# Designing a nanobody against a Rhizomicrobium XRE-family regulator

The target is a transcriptional regulator with an XRE-family HTH domain, from Rhizomicrobium.

Target sequence: MSPKTANAIDTYVAGRLRSYRRQLGLSQADVAKKIGITFQQIQKYEAGINRVGAGRLFQIASLYAIPVQDFFPNGPVADDAAKRSAQTNEVAAFASSIDGLRLCEAFLGIKEAKQRRVILSLIEEIQQQGQRELVSDTV

Starting nanobody, numbered sequentially along its chain: DVQLVESGGGVVQPGGSLRLSCVASGYTVSTSVTGWYRQAPGKEREKVAHIFPDGWINYADSAKGRFTISRDESKNTVYLQMNSLRPEDTAAYYCRAFGRYYSRFYWGQGTLVTVSS

Here is the predicted structure of the unmutated complex.
């Protein structure tokens, strides 16, 4: 994560905080009183002067009855949807298939990130082995 | 797939009362922010009141003391009790759900309230 990307995300979050508050017709004082902080702290969050900690952001998201992810920009995949639509369709079709669902459920049952990475590495190695065999057959 | 259906509008004399209803389907009123908005002819749509999942209620200044928002979770319905109505309360009243997916807002079709002598 580059410093420019982190700063841009912080600015985006600040703007979304202000936008949702205004859409709900709430003053900064209304929100501050409800969550037990000062009006000035809400003001600084929405101006991007103070970063909003994850716990505070969750509290505000819960107050507004909005998923926390709605305070963040869409990921690179959403921005590139047109470019990746053919590849995304194939992945989406697999993820919805019986085998795709079984794989996803099993993978999500593995709690440790290290174990997940080992499994991914194995899958990638098998994939590379298959590519090597295809090239060998054509030679 | 969210639907909001308003009812209870009509013509009433100044000082009278009306109770508006908003029946919801496709979402649950106890887990979403539901509110009432109004739009008078030639004016911008404005908030009247919101009710939040934890029961917190926020009124616009123009509604305080005269209007009461409430909900009935068993009927998945939100109400606006309007008392001491004035000619300036004449407007189309809209139910609005603010909520869960993609910052999506859902609007009802509106119900007309006319306050005239």
């Amino acid at each position: 994560m580059s410093p420019k990307t982190a700063n841009a995300i912080d600015t985006y979050v600040a703007g979304r905080l202000r936008s949702y508050r205004r859409q709900l017709g709430l003053s900064q004082a209304d929100v501050a009183k409800k969550i037990g902080i000062t009006f000035q702290q809400i003001q600084k969050y929405e101006a991007g002067i103070n970063r909003v900690g994850a716990g505070r952001l969750f509290q505000i998201a819960s107050l507004y009855a909005i998923p926390v992810q709605d305070f963040f920009p869409n990921g690179p995949v959403a921005d590139d949807a047109a470019k990746r639509s053919a590849q995304t369709n194939e992945v989406a079709a697999f993820a919805s298939s019986i085998d795709g669902l079984r794989l996803c459920e099993a993978f999500l049952g593995i709690k440790e990130a290290k174990q997940r990475r080992v499994i991914l590495s194995l899958i990638e190695e098998i994939q590379q082995q298959g590519q090597r065999e295809l090239v060998s057959d054509t030679v | 797939d969210v639907q909001l259906v308003e009812s209870g509008g009509g013509v009433v004399q100044p000082g009278g009362s009306l109770r508006l209803s908003c029946v919801a389907s496709g979402y649950t009123v106890s887990t979403s922010v539901t509110g009432w908005y109004r739009q008078a002819p030639g004016k911008e749509r404005e908030k009247v009141a919101h009710i939040f999942p934890d029961g917190w209620i926020n009124y616009a200044d123009s509604a305080k003391g005269r209007f009461t928002i409430s909900r009935d979770e068993s009927k998945n319905t939100v109400y606006l009790q309007m008392n001491s109505l004035r000619p300036e309360d004449t407007a189309a009243y809209y139910c609005r759900a603010f909520g869960r997916y993609y910052s999506r807002f859902y609007w009802g079709q509106g119900t007309l309230v006319t306050v005239s002598s």

All structures and binding effects described here come from computer predictions, not from experiments at the bench.

## The CDR2 and CDR3 loops

The first variant combined F52L and D54G in CDR2 with R100N in CDR3, and what these mutations did to predicted binding was weaken it severely. In the starting binder, F52 rested against the target's L26, D54 formed a salt bridge with its K34, and R100 grazed its A65, P67 and D70. The variant could not be placed reliably on the target, so there were no new contacts to compare. It had given up an aromatic ring and two charged side chains at once, and the blame could not be divided among them. The starting design remained the current lead.

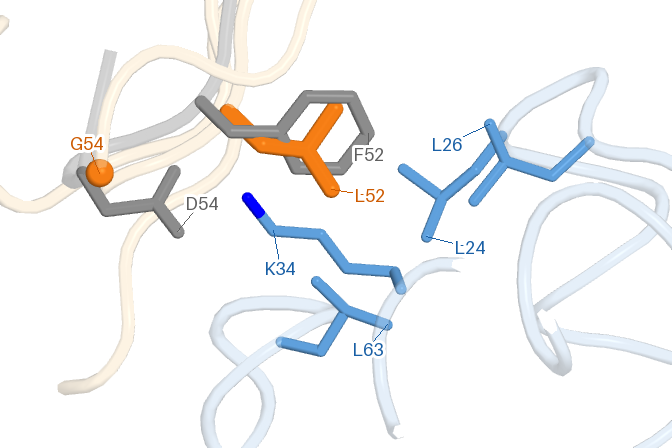
F52L and D54G near the target's L24, L26, K34 and L63, with old side chains in gray, new ones in orange and target residues in blue. These views use one predicted model apiece and draw its polar contacts as dashes; a bond that most other predictions lack is treated as absent in the text.

Under the R96Q variant, also in CDR3, the modelled interaction with the target was disfavoured. The binder's R96 had donated a hydrogen bond to the backbone of the target's Q23, whereas glutamine only brushed that residue. A new contact between the binder's F105 and the target's L24 did not make up the difference. Glutamine is shorter than arginine and uncharged, so it was probably a poorer partner for a backbone carbonyl at that distance. The mutation was dropped.

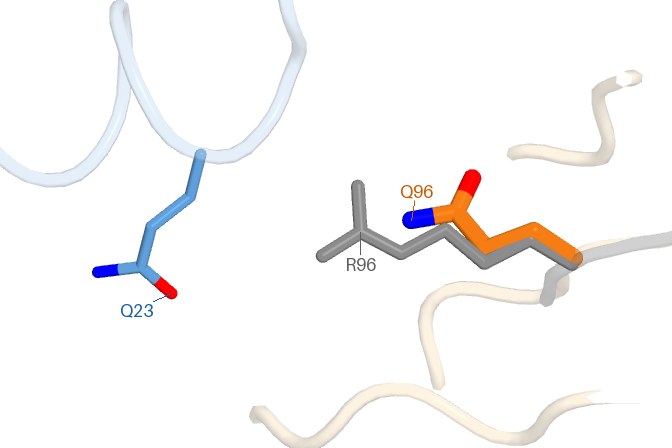
R96Q beside the target's Q23, with the old binder laid onto the new pose.

Applied together, I57L in CDR2 and F98Y and Y102T in CDR3 were predicted to be beneficial for binding. The binder's F98 had lain against the target's Y20, L24 and I66. Tyrosine kept the ring against Y20 and I66 and added hydrogen bonds to Y20 and D70, chemistry that suits a spot where a greasy surface meets polar groups. Position 57 had no lasting contact before or after, and T102 gave up the faint touch that Y102 had made with the target's D70.

The pose also shifted. The binder's F52 reached the target's Y64, R100 settled against P67, and R96 gained a further hydrogen bond to Q23. Meanwhile, the binder's D54 lost its salt bridge to K34, and S103 no longer leaned on Y20. F98Y offered the most obvious explanation for the gain, but it was never tested alone. All three mutations went into the current lead.

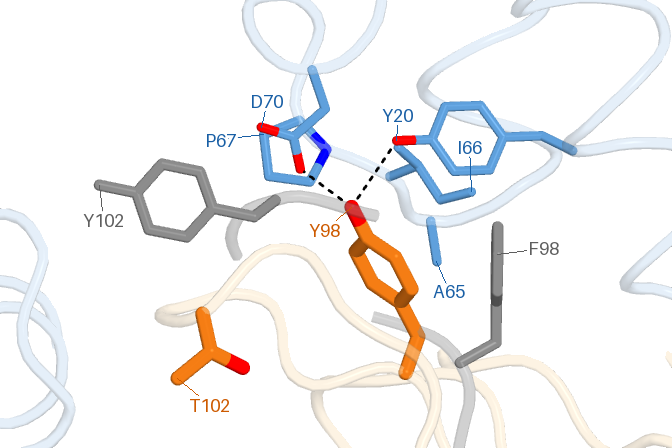
F98Y and Y102T near the target's Y20, I66, P67 and D70, with the old binder laid onto the new pose.

## CDR2 and the target's leucines

When the current lead acquired F52L alone, the complex was predicted to be far less stable. The binder's F52 had been nestled among the target's L24, L26 and Y64, and with leucine there, no dependable binding arrangement emerged. Leucine is hydrophobic too, so the site seemed to need something more specific, probably a broad, flat ring. This mutation might also have been enough to explain the first variant's result. F52 stayed.

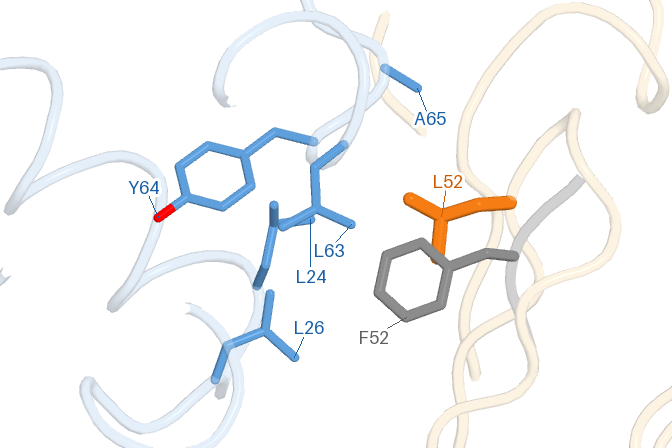
F52L among the target's L24, L26, L63 and Y64.

What H50Q, in CDR2, did to predicted binding was leave it about as it was. The binder's H50 had hydrogen-bonded to the backbone of the target's L24 and also pressed against that residue. Glutamine kept the bond but not the packing. The pose moved, costing the binder's N58 its contacts with the target's L26 and D30, and R96 its extra bond to Q23. That these losses mattered so little suggested that the backbone bond was the main job of position 50. With nothing gained, the current lead kept histidine.

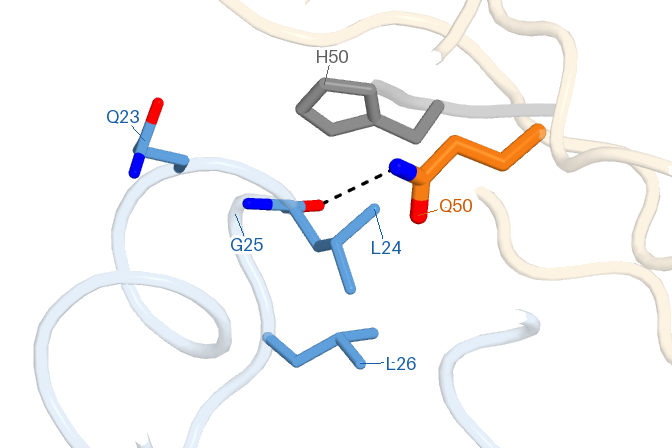
H50Q beside the target's Q23, L24, G25 and L26.

Under the W56E variant, another CDR2 mutation, the computed interaction was strongly disfavoured. The binder's W56 had spread across the target's L26, K34 and L63, and the glutamate version found no convincing position on the target. A negative charge might look like a good match for K34, but much of a lysine side chain is hydrocarbon, which a tryptophan ring can cover along with the neighbouring leucines. Losing that cover probably outweighed any attraction between charges, and W56 was retained.

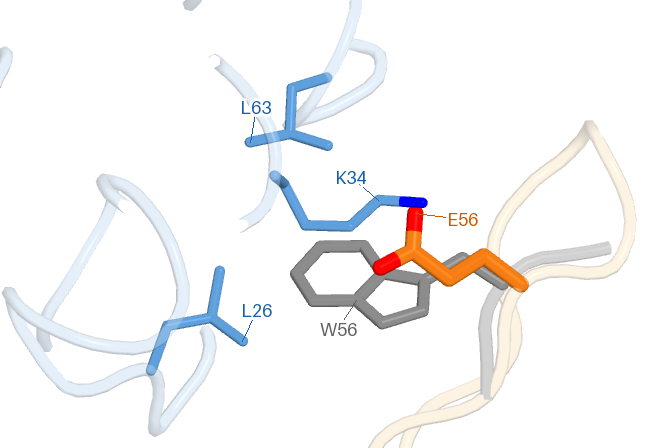
W56E near the target's L26, K34 and L63, with the variant laid onto the earlier design's pose.

## CDR1 and CDR2 around the target's L24 and L26

Applied to the current lead, V33A in CDR1 was predicted to be beneficial for binding. The binder's V33 had sat directly against the target's L24. After a shift in pose, alanine made only light contact with L24, Y64 and A65. The contacts alone did not explain the gain, though one possibility is that the branched valine had crowded the site and a smaller side chain let the surfaces fit more comfortably. V33A was carried forward.

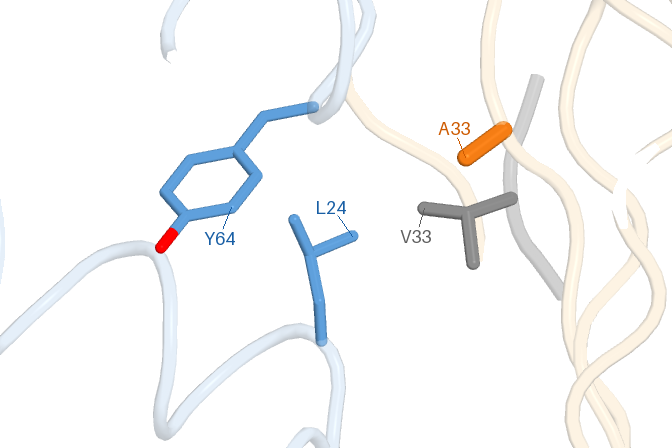
V33A near the target's L24 and Y64.

When this updated binder acquired F52L, the modelled complex was once more far less stable. The binder's F52 was still in contact with the target's L24, L26 and Y64, and leucine again left the nanobody without a well-defined place to sit. Trimming position 33 had evidently not eased the need for the ring, so the current lead was unchanged.

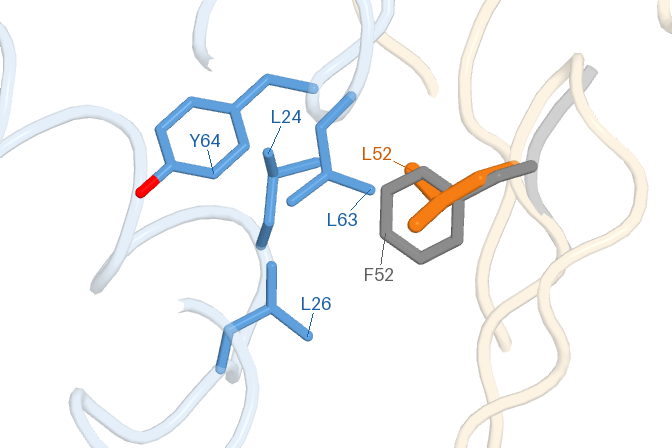
F52L near the target's L24, L26, L63 and Y64, with the variant laid onto the earlier design's pose.

What A33W did to predicted binding was weaken it. Where the binder's alanine had skimmed the target's L24, Y64 and A65, tryptophan lay firmly against L24, and the binder's H50 lost its own packing there. The backbone of the binder's Y101 also gained a hydrogen bond to the target's S96. Since alanine had outperformed both valine and tryptophan, the likely lesson was that bulk at position 33 gets in the way of its neighbours. A33 stayed.

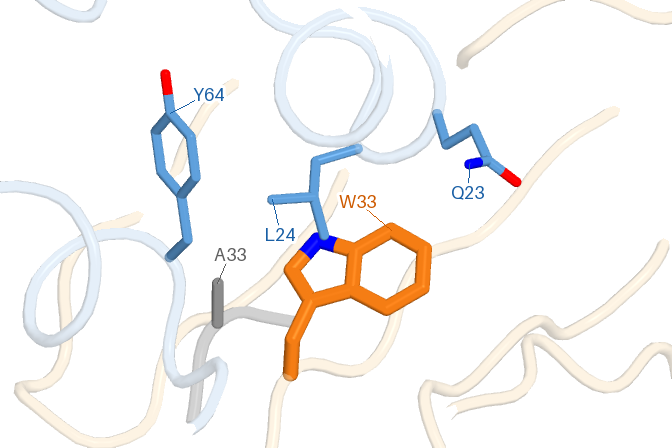
A33W beside the target's Q23, L24 and Y64.

Under the W56H variant, interaction with the target was predicted to be strongly disfavoured. The binder's W56 now covered the target's L26, D30, K34 and L63, while the histidine version yielded no trustworthy complex. Histidine is aromatic, but it is much smaller and more polar than tryptophan. Together with W56E, this pointed to a need for a large nonpolar face, and the mutation was set aside.

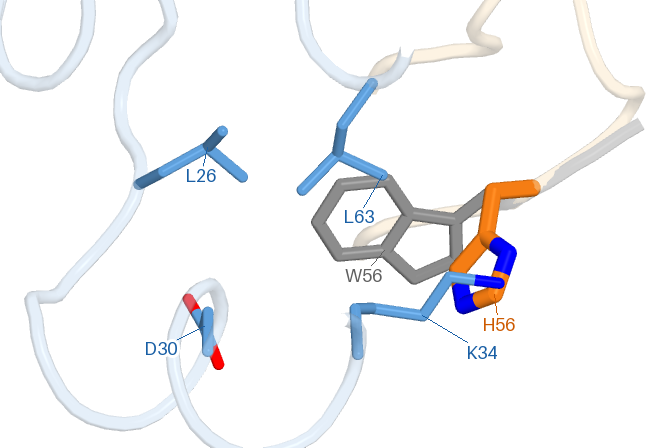
W56H near the target's L26, D30, K34 and L63, with the variant laid onto the earlier design's pose.

## Polar side chains in CDR3 and CDR1

Applied to the current lead, S103I in CDR3 was predicted to be detrimental to binding. The binder's S103 had hydrogen-bonded to the target's D70. Isoleucine could only lean against that aspartate, and the binder's Y98 lost its packing with the target's Y20. A branched hydrocarbon is a poor neighbour for a carboxylate, and its extra size may have disturbed the loop as well. Serine was kept.

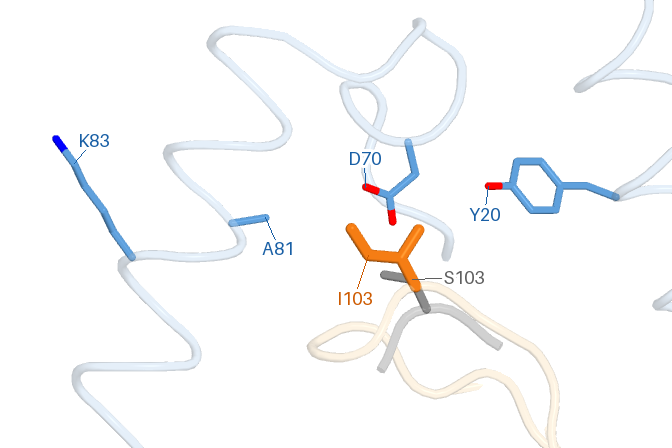
S103I near the target's Y20, D70, A81 and K83.

With S30G in CDR1, the complex was expected to be about as stable as before. Neither the binder's serine nor the glycine replacing it made a persistent contact with the target, which fitted a position outside the interface. The mutation was not adopted.

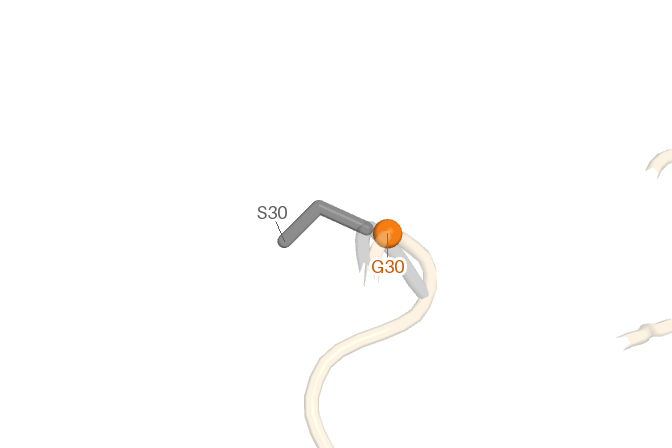
S30G, with the old binder laid onto the new pose and no target residue close enough to draw.

What R96K did to predicted binding was strengthen it. The binder's R96 had bonded to the backbone of the target's Q23, with further hydrogen bonding and packing against the same residue. Lysine kept only the backbone bond, so the contacts did not account for the improvement. Read alongside R96Q, the result suggested that a long, positively charged donor suits this carbonyl, and that the slimmer tip of lysine may fit more easily. R96K joined the current lead.

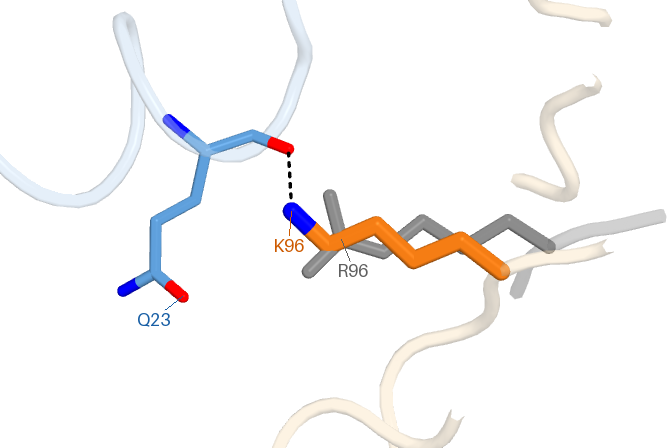
R96K beside the target's Q23.

## The patch at the target's Y64 and the edge at D70

Under the F52H variant, the modelled interaction was strongly disfavoured. Histidine formed a hydrogen bond to the backbone of the target's L63, but it lost the packing that the binder's F52 had made with L24, L26 and Y64. A small polar ring was apparently no substitute for phenylalanine on this hydrophobic patch, and the current lead stood.

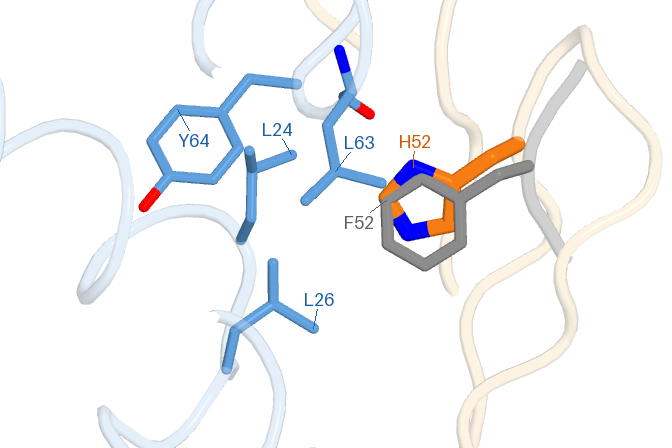
F52H among the target's L24, L26, L63 and Y64.

Applied to the same binder, F52W was predicted to be detrimental, though less so than histidine or leucine had been. Tryptophan preserved the contacts with the target's L24 and L26, and traded packing against Y64 for hydrogen bonds to the backbone of L63 and Y64. Of the residues tried, only phenylalanine lay against both the leucines and the tyrosine, which suggested that a close nonpolar fit was worth more here than added hydrogen bonds. F52 remained.

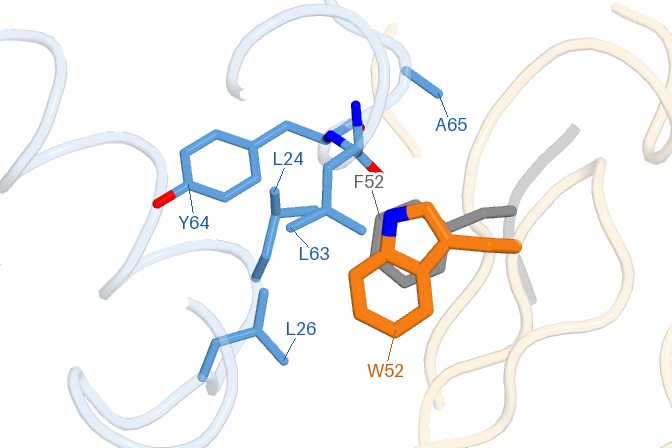
F52W near the target's L24, L26, L63, Y64 and A65.

When the binder acquired H50Q, R100G and S103Y together, the complex was predicted to be far less stable. The binder's Q50 again kept the bond to the target's L24 backbone without the packing. R100 had bonded to the backbone of the target's A65 and rested on P67, whereas glycine merely came close to D70. Y103 both hydrogen-bonded to D70, as serine had, and pressed against it.

The pose shifted, and the binder lost the bonds from Y37 to the target's Q23 backbone and from N58 to D30, along with F105's contact with Y20. H50Q had been neutral in an earlier lead, which cast suspicion on the CDR3 mutations without singling out either. None of the three was kept.

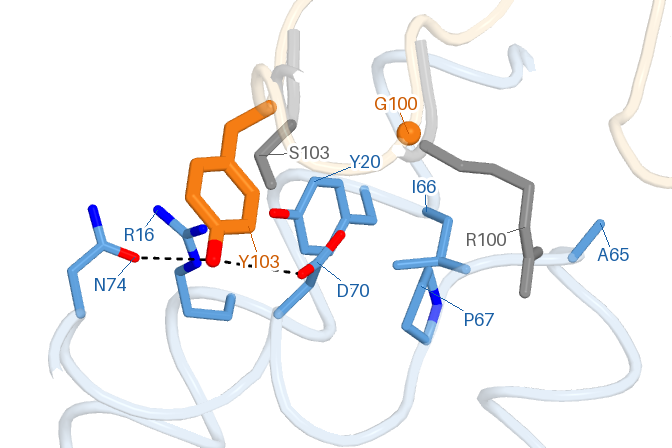
S103Y and R100G near the target's Y20, A65, I66, P67 and D70.

What S103Y alone did to predicted binding was weaken it, though less than the triple mutation had. This time the binder's tyrosine lay against the target's D70 and S96 without the hydrogen bond that serine had made to D70. The pose moved, and the binder's R100 lost its bond to the target's A65 backbone. As with isoleucine, a larger side chain here seemed to unsettle nearby CDR3 contacts. S103Y could therefore explain part of the previous variant's decline, but probably not all of it. Serine stayed.

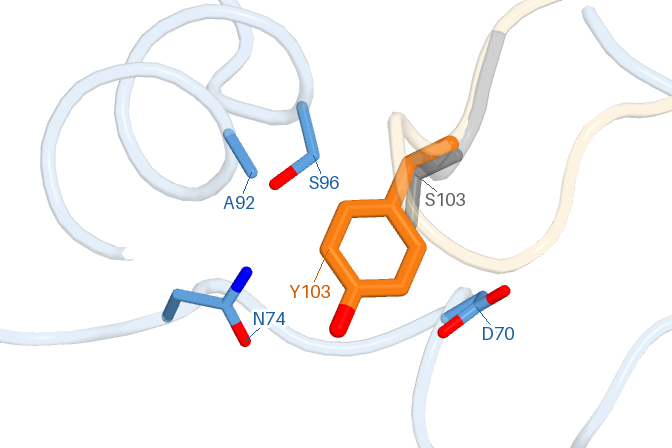
S103Y near the target's D70, N74, A92 and S96, with the old binder laid onto the new pose.

## What this target wants from a binder

The best design carried V33A, I57L, R96K, F98Y and Y102T. It was predicted to bind far better than the starting nanobody, and its interface was modelled with confidence.

Final sequence: DVQLVESGGGVVQPGGSLRLSCVASGYTVSTSATGWYRQAPGKEREKVAHIFPDGWLNYADSAKGRFTISRDESKNTVYLQMNSLRPEDTAAYYCKAYGRYTSRFYWGQGTLVTVSS

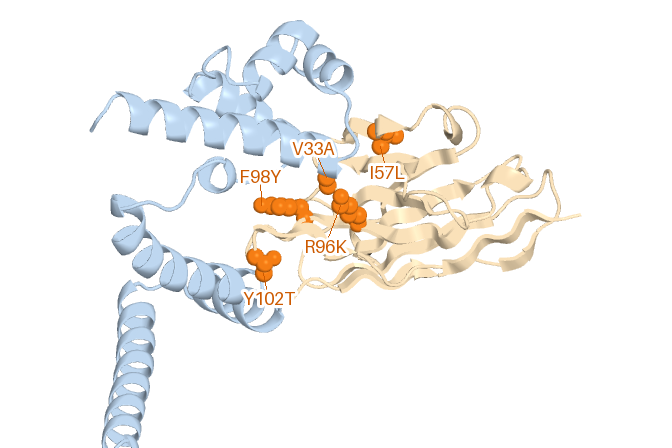
The final complex, with the target in pale blue, the binder in pale orange and the side chains that differ from the start as orange spheres.

Above all, the predictions favoured large hydrophobic rings in CDR2: phenylalanine at 52 against the target's L24, L26 and Y64, and tryptophan at 56 across its L26, D30, K34 and L63. Beside these, they preferred a small alanine at the binder's position 33.

The favoured design also hydrogen-bonded to the target's backbone from Q23 to G25, using the binder's Y37, K47, H50 and K96. Lysine did best at 96, while glutamine was tolerated at 50. In CDR3, the preferred arrangement had the binder's Y98 bonded to the target's Y20 and D70, a small S103 bonded to D70, R100 at A65 and P67, and F105 against Y20, Q23 and L24. Of these, only S103 was tested by single mutations.

The predictions argued against smaller or more polar residues at the binder's positions 52 and 56, tryptophan at 52, glutamine at 96, and bulk at 33 or 103. Added contacts did not reliably help, and the models favoured side chains that fitted their site while leaving their neighbours' contacts intact.